# Side-chain replacements in a minibinder against a bacterial ABC transporter protein

A surface that mixes oily and charged groups poses a chemical problem: a binder must cover the hydrophobic parts while leaving each polar group with a partner or with access to water. The site on this target, a bacterial ABC transporter domain-containing protein, is such a surface, with aliphatic and aromatic side chains lying among arginines, aspartates and asparagines.

Target sequence: MIECKDIVKTYKNGEMETVALKGVTFTIKNGEFVAIMGPSGSGKSTLMHIIGCLDAPSSGTYRLDGHDVSKLSDDELADIRNRKIGFVFQTFNLLPRATVLRNVSLPLVYAGMGSEKREKAAAAALSAAAFPEKFWQHLPNQLSGGMTQRVAIARALVNDPSLILADEPTGNLDTQTGEMVLDTFQRLHTEQKRTIVLITHEVYVAEHAERIIQIKDGGIVGDDTVKHRRMANHHNFK

The starting binder has 71 residues and meets the site with a helix, strands and loops.

Starting sequence: MAAEVLEELNDIIDPVEADPSLGIKIKRSSYRKDGRPYYRFKITYPDGSVFDIVLKVIPNGVIPLTRGPYR

Predicted starting complex, target first:
């Protein structure tokens, strides 16, 4: 559960001060699929960094799963980030000489988990992301862009996070390939009750969520249920 | 514990570093902070995005402080 109250973020460059967020207030309940939309310079990336525990607010309160994380140190934020948040970025950032399975297991290597337990957990994450078993031993350059992003989604799942935070996850993909990725997010939401926050500038993408929060000039200007939610065509993926 | 994690990461990263055709830049560093060793693998992709792996070594293993991937 995400609770933001009066979140302000200010950046200082010498004597210049830029107010990126001007006091944003909202909540996202467990199991919601929410899109955050806004134009360039709206503050959506700043908000994504705060929600993702990549940065702290200048003032206001951010609670994640009932715990106030707004005033944590960098080390404490990193601990929360690594335990509770799975990230999916526009760039896939896979290690091209490691197999799919090995790429997905990487966060568990950080945790010092033994190889047998790592492989089992990585396999479960790939299955949850609807990634075909026949490609588990493939290298990333043997995959389509959509399948490559599903590997990144599986990597984000492998630590069993409470929040999946996706930043322009289809921005490098054509429409058809992007639908495969969006289907994966919709299935994670509906079948596994995952909490998903998706950041996008594209209305078409945002309409795959159940709710859209709109940001402009550092403030929330809309927060609406999607009445005619787009459903990705998932039967094309087995 | 820490040595095993680092060995596993090196096994994954060394083949990438060995292939310049990938256009991936890897910077490895180590430092000490507050009496603890830290290890960093900064992986920069051709599009400028970064996968920044940071590990804090503790007596019984490592704590990941990783910030990536990001742009």
């Amino acid at each position: 559960m995400i609770e933001c109250k009066d979140i302000v973020k200010t950046y200082k460059n010498g004597e210049m001060e830029t107010v990126a967020l001007k006091g944003v207030t909202f909540t996202i309940k467990n199991g919601e699929f929410v899109a955050i939309m806004g134009p360039s310079g709206s503050g959506k990336s700043t908000l994504m960094h705060i929600i993702g525990c990549l940065d702290a607010p200048s003032s206001g309160t951010y609670r994640l799963d009932g715990h106030d994380v707004s005033k944590l140190s960098d080390d404490e934020l990193a601990d929360i980030r690594n335990r509770k948040i799975g990230f999916v970025f526009q760039t896939f950032n896979l290690l091209p000489r490691a197999t799919v399975l090995r790429n997905v297991s990487l966060p568990l290597v950080y945790a010092g988990m033994g190889s047998e337990k790592r492989e089992k957990a990585a396999a479960a994450a790939l299955s949850a992301a609807a990634f075909p078993e026949k490609f588990w031993q493939h290298l990333p350059n043997q995959l389509s862009g959509g399948m490559t992003q599903r590997v990144a989604i599986a990597r984000a799942l492998v630590n069993d996070p409470s929040l999946i935070l996706a930043d322009e996850p289809t921005g490098n993909l054509d429409t058809q390939t992007g639908e495969m990725v969006l289907d994966t997010f919709q299935r994670l939401h509906t079948e596994q009750k995952r909490t998903i926050v998706l950041i996008t500038h594209e209305v078409y993408v945002a309409e795959h969520a159940e709710r859209i929060i709109q940001i402009k000039d550092g403030g929330i200007v809309g927060d609406d249920t999607v009445k005619h939610r787009r459903m990705a065509n998932h039967h094309n993926f087995k | 514990m820490a040595a095993e994690v680092l060995e596993e990461l090196n096994d994954i990263i060394d083949p990438v570093e060995a292939d310049p055709s990938l256009g991936i830049k890897i910077k490895r560093s180590s430092y000490r902070k507050d009496g603890r060793p830290y290890y960093r693998f900064k992986i920069t992709y051709p599009d400028g995005s970064v996968f920044d792996i940071v590990l804090k070594v503790i007596p019984n293993g490592v704590i990941p402080l990783t910030r990536g991937p990001y742009r």

All structures and effects on binding described here are computed, and none has been tested by experiment. Each mutant makes replacements in the parent sequence, meaning the best binder design so far.

Mutant 1. I12W+S49K replaces helix residue Ile12, which rests against the target's Leu95 and Arg102, and strand residue Ser49, which touches the target's Thr91 and hydrogen-bonds to its Asn93. The mutant is predicted to be a poorer binder than the parent sequence. Trp12 additionally reaches target Leu106 and Val109, Lys49 bonds to target Asn172 instead, and binder Tyr45 loses its bond to the Asn93 backbone. Disruption around Asn93 may outweigh the added packing, though neither replacement is isolated.

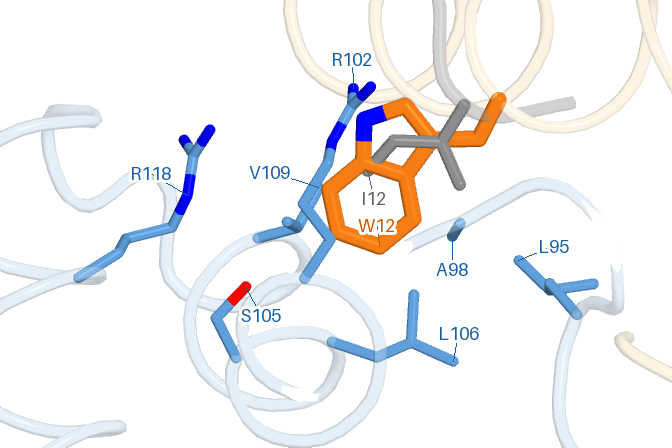
I12W, with the old side chain gray, the new one orange, and target residues including Leu95, Arg102, Leu106 and Val109 blue. Each close-up shows one of several predicted models, with close polar atoms joined by dashes; only those that persist from model to model count as bonds in the text.

Mutant 2. I24L changes a loop residue lying against target Pro96. Relative to the parent sequence, modeled binding is essentially unchanged, and the replacement is not kept. Leucine touches the same proline, suggesting that either branching pattern serves here.

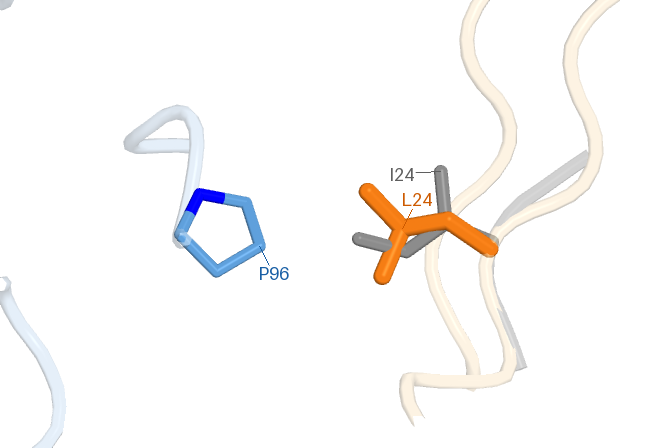
I24L beside target Pro96.

Mutant 3. I53T alters a third-strand residue that contacts target Tyr110. Binding is expected to decrease sharply. Threonine still meets the ring, but binder Phe51 leaves target Leu106, and binder Pro64 loses its backbone hydrogen bond to target Asn82. A smaller, polar side chain probably suits this hydrophobic patch badly and loosens its neighbors.

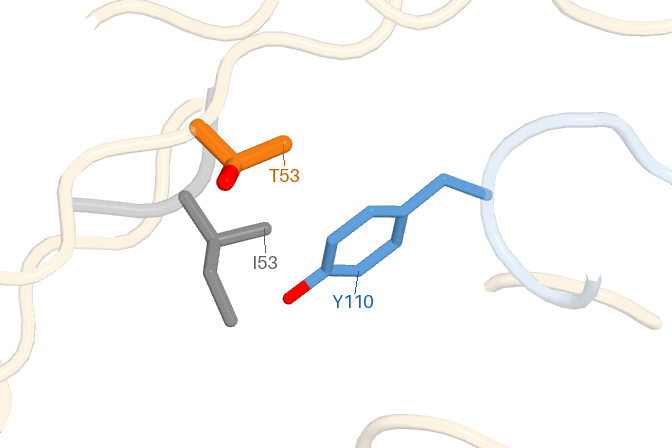
I53T beside target Tyr110.

Mutant 4. I12M+D19W replaces Ile12, next to target Leu95 and Arg102, and loop residue Asp19, which forms a salt bridge with target Arg97. The prediction is a weaker binder than the parent sequence. Met12 adds contact with target Leu106, while Trp19 lies against target Pro96 and Arg97. The extra nonpolar contact may not repay the lost salt bridge, and binder Tyr45 again loses its bond to target Asn93.

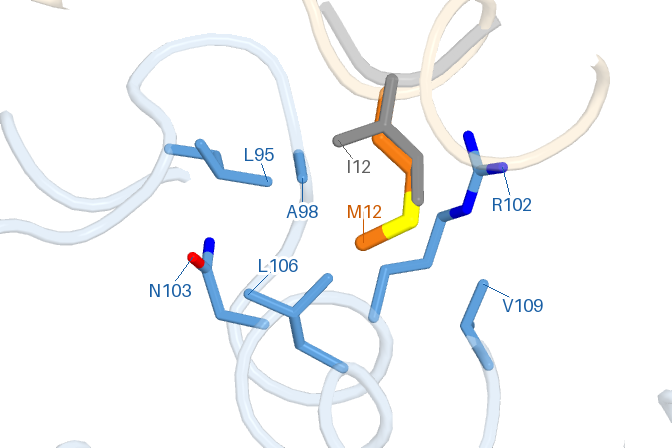
I12M among target residues including Leu95, Arg102 and Leu106.

Mutant 5. S49T+G68P changes Ser49, the partner of target Thr91 and Asn93, and loop residue Gly68, which only grazes target Phe89. Predicted binding improves greatly, and this mutant becomes the parent sequence. Thr49 rests against Asn93 without the hydrogen bond, and Pro68 settles onto target Leu54, Phe87 and Phe89. Elsewhere, binder Lys33 and Tyr38 engage target Asp75, and binder Ile63 meets target Asp79. Proline plausibly covers a hydrophobic patch while stiffening the loop, but the gain belongs to the pair of replacements.

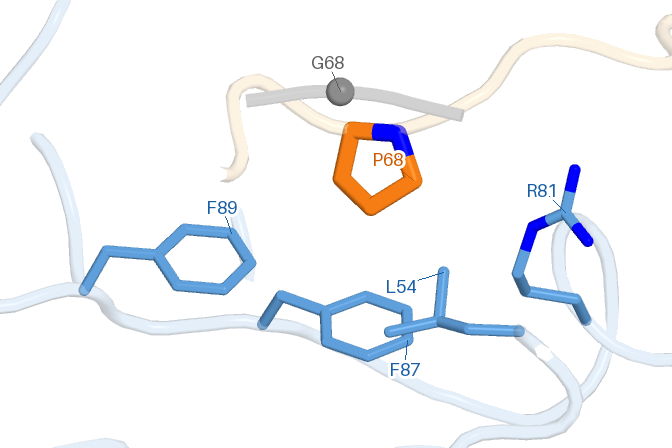
G68P with target Leu54, Arg81, Phe87 and Phe89.

Mutant 6. K33F replaces the first-strand lysine that forms a salt bridge with target Asp75. Binding is expected to decrease relative to the parent sequence. Phe33 finds no lasting contact with the target, and binder Tyr38 also loses its hydrogen bond to Asp75. The likely reason is that a phenyl ring cannot offer this carboxylate a complementary charge.

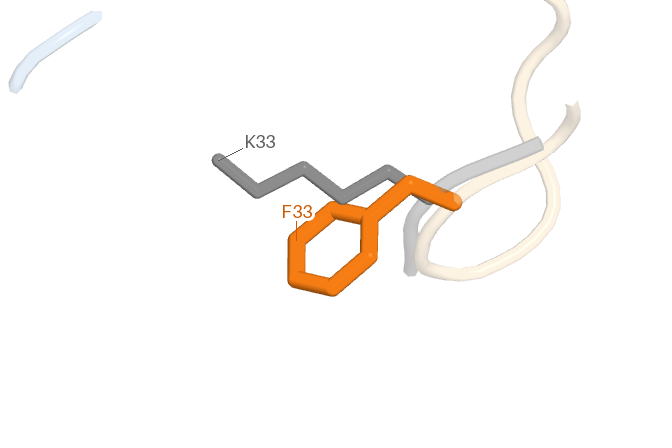
K33F, with the old binder laid onto the new pose and no target residue near enough to draw.

Mutant 7. Y38K+P69M changes second-strand Tyr38, hydrogen-bonded to target Asp75, and loop residue Pro69, which touches target Asn93. This is predicted to be a poorer binder than the parent sequence. Lys38 forms a salt bridge with Asp75 while binder Lys33 loses its own. Met69 adds target Phe89, but binder Thr49 parts from Asn93. The new contacts may merely displace existing ones, and removing proline may also loosen the loop.

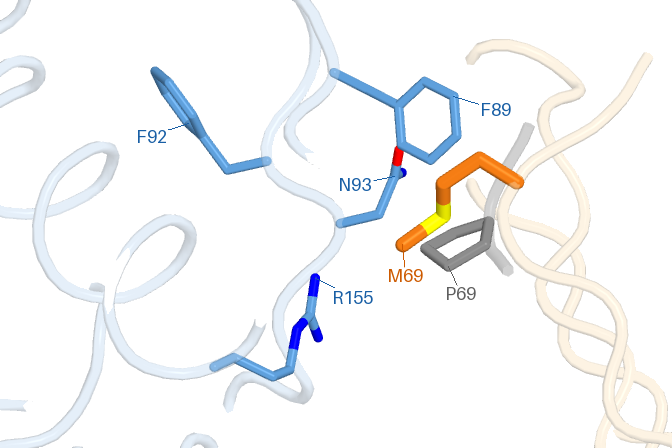
P69M with target Phe89, Phe92, Asn93 and Arg155.

Mutant 8. D19Q puts a neutral amide in place of the loop aspartate paired with target Arg97. Relative to the parent sequence, modeled binding deteriorates greatly. Gln19 hardly reaches Arg97, and the bonds from binder Lys33 and Tyr38 to target Asp75 disappear too. The short, charged aspartate may help hold the whole binder in position.

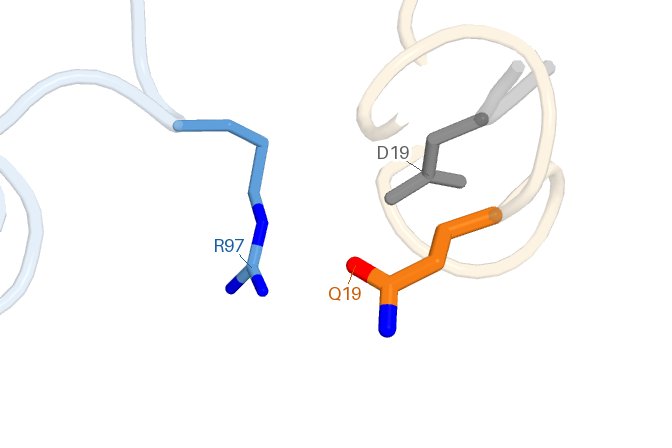
D19Q beside target Arg97.

Mutant 9. I43M+F51V changes two strand residues, Ile43 against target Leu95 and Phe51 against target Leu106. Binding is expected to fall steeply. Met43 keeps the Leu95 contact, but Val51 touches target Asn93 instead of Leu106, and binder Leu9 and Ile12 come away from target Val109. Losing the large ring may rearrange the hydrophobic center, although the methionine could also contribute.

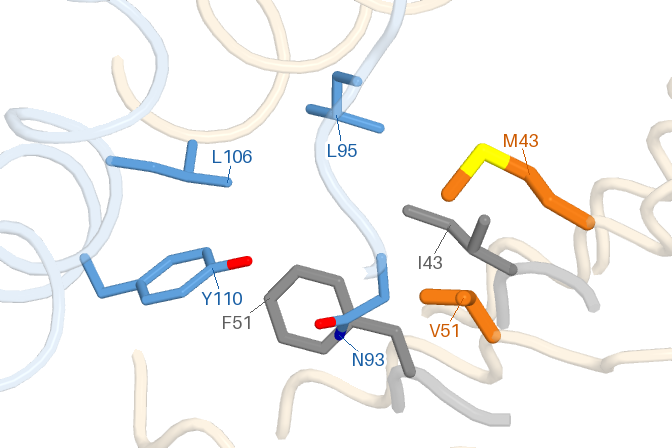
I43M+F51V with target Asn93, Leu95, Leu106 and Tyr110.

Mutant 10. L65V+Y70M alters the C-terminal loop. Leu65 touches target Asp75, Ala78 and Asp79 and makes a backbone hydrogen bond to target Arg81, while Tyr70 contacts target Met48, His49 and Phe89 and hydrogen-bonds to that histidine. The mutant is predicted to bind less well than the parent sequence. Val65 retains only Ala78, and Met70 lies against target His49, Leu54 and Phe89. Shorter reach at position 65 and the loss of hydrogen bonding at both positions are plausible causes.

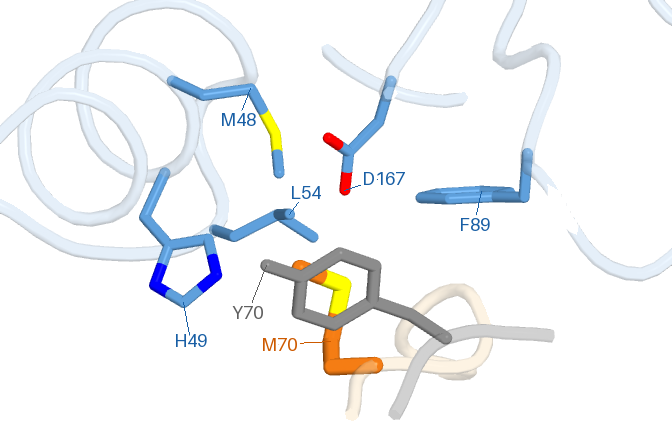
Y70M with target residues including Met48, His49, Leu54 and Phe89.

Mutant 11. T49S+I63V trims two strand residues, Thr49 against target Asn93 and Ile63 against target Asp79. Computed binding deteriorates. Ser49 regains its hydrogen bond to Asn93 and Val63 still touches Asp79, but binder Leu65 loses contact with that aspartate. The restored bond apparently does not offset the reduced packing, though the two replacements cannot be separated here.

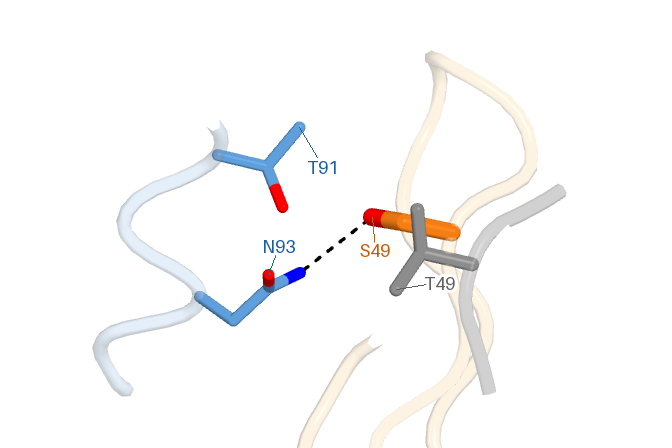
T49S beside target Thr91 and Asn93.

Mutant 12. V5T+D19E changes helix residue Val5, which only brushes target Val109, Tyr110 and Gly112, and Asp19, the salt-bridge partner of target Arg97. Binding is expected to decrease greatly relative to the parent sequence. Thr5 now rests on Val109 and Tyr110, and Glu19 keeps the salt bridge, so the contacts do not explain the result. A hydroxyl on a nonpolar surface or a longer, more flexible acid could each carry a cost.

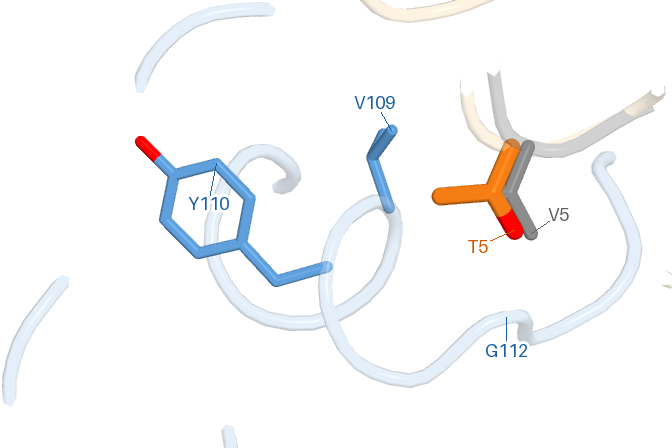
V5T with target Val109, Tyr110 and Gly112.

Mutant 13. Y45H replaces a second-strand tyrosine that lies against target Asn93 and hydrogen-bonds to the target backbone at Asn93 and Leu94. The prediction is a poorer binder than the parent sequence. His45 makes only faint contact with either residue, probably because it is too short to put a polar atom where the tyrosine hydroxyl sits.

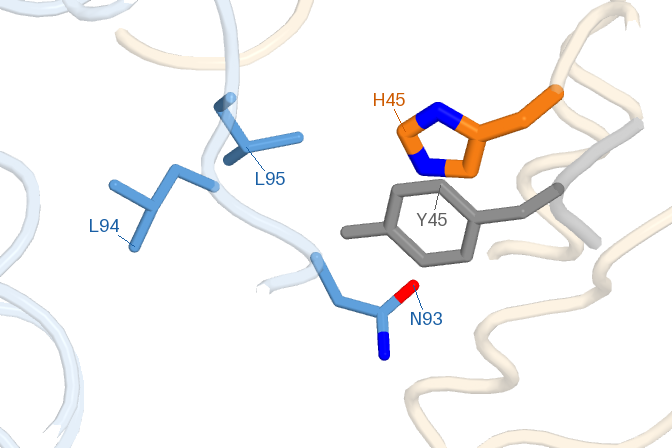
Y45H with target Asn93, Leu94 and Leu95.

Mutant 14. Y38R+I63V changes Tyr38, hydrogen-bonded to target Asp75, and Ile63, in contact with target Asp79. Modeled binding stays about level, and the parent sequence is retained. Arg38 forms a salt bridge with Asp75 as binder Lys33 loses its own, and Val63 scarcely reaches Asp79. As with Lys38, a new positive charge seems to substitute for the existing one without reinforcing it.

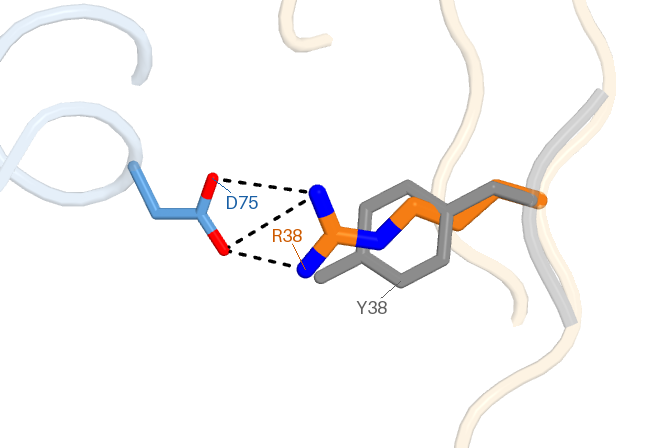
Y38R beside target Asp75.

Mutant 15. L55I changes a third-strand leucine that contacts target Tyr110. Binding is expected to increase relative to the parent sequence, and the replacement is kept. Ile55 touches the same tyrosine, so the contacts offer no explanation. Isoleucine branches next to the backbone, which generally favors strands and might steady this one against the ring.

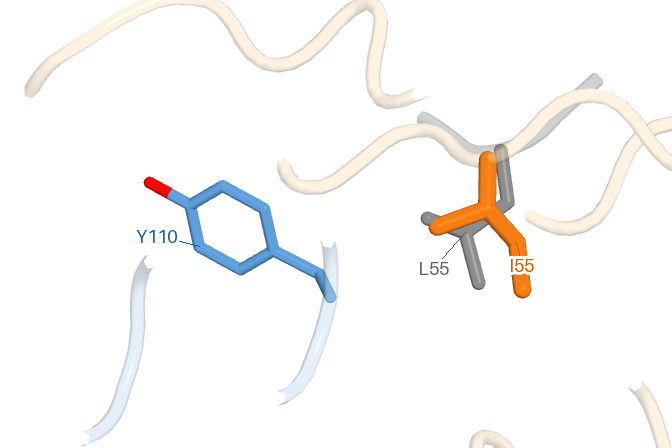
L55I beside target Tyr110.

The best design overall is mutant 15, which carries S49T+L55I+G68P. It is predicted to bind far better than the starting design, and its interface is modeled with confidence.

Final sequence: MAAEVLEELNDIIDPVEADPSLGIKIKRSSYRKDGRPYYRFKITYPDGTVFDIVIKVIPNGVIPLTRPPYR

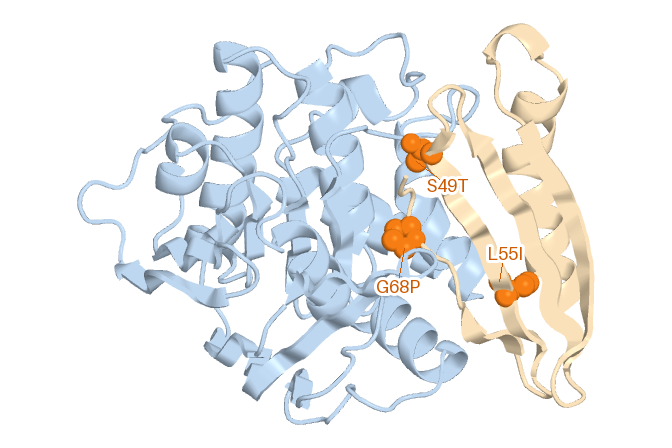
The final complex, with the target pale blue, the binder pale orange, and the side chains changed by S49T+L55I+G68P as orange spheres.

For this target, the predictions favor hydrophobic cover over two patches. Target Leu95, Leu106, Val109 and Tyr110 are met by binder Leu9, Ile12, Ile43, Phe51, Ile53 and Ile55, with isoleucine preferred over threonine at position 53 and over leucine at 55. Target Leu54, Phe87 and Phe89 are met by binder Pro68, which is favored together with Thr49 against target Asn93.

Around these patches, the predictions favor polar partners of matching charge and length: binder Asp19 for target Arg97, binder Lys33 and Tyr38 for target Asp75, and binder Tyr45 for the target backbone at Asn93 and Leu94. Binder Glu8 also pairs with target Arg102 and Arg118, though it is never varied. The models argue against removing the charge at binder position 19 or 33, shortening the side chain at 45, or making 53 polar. Less certainly, because the evidence comes from paired replacements, they also disfavor enlarging position 12 and shrinking 51 or 65.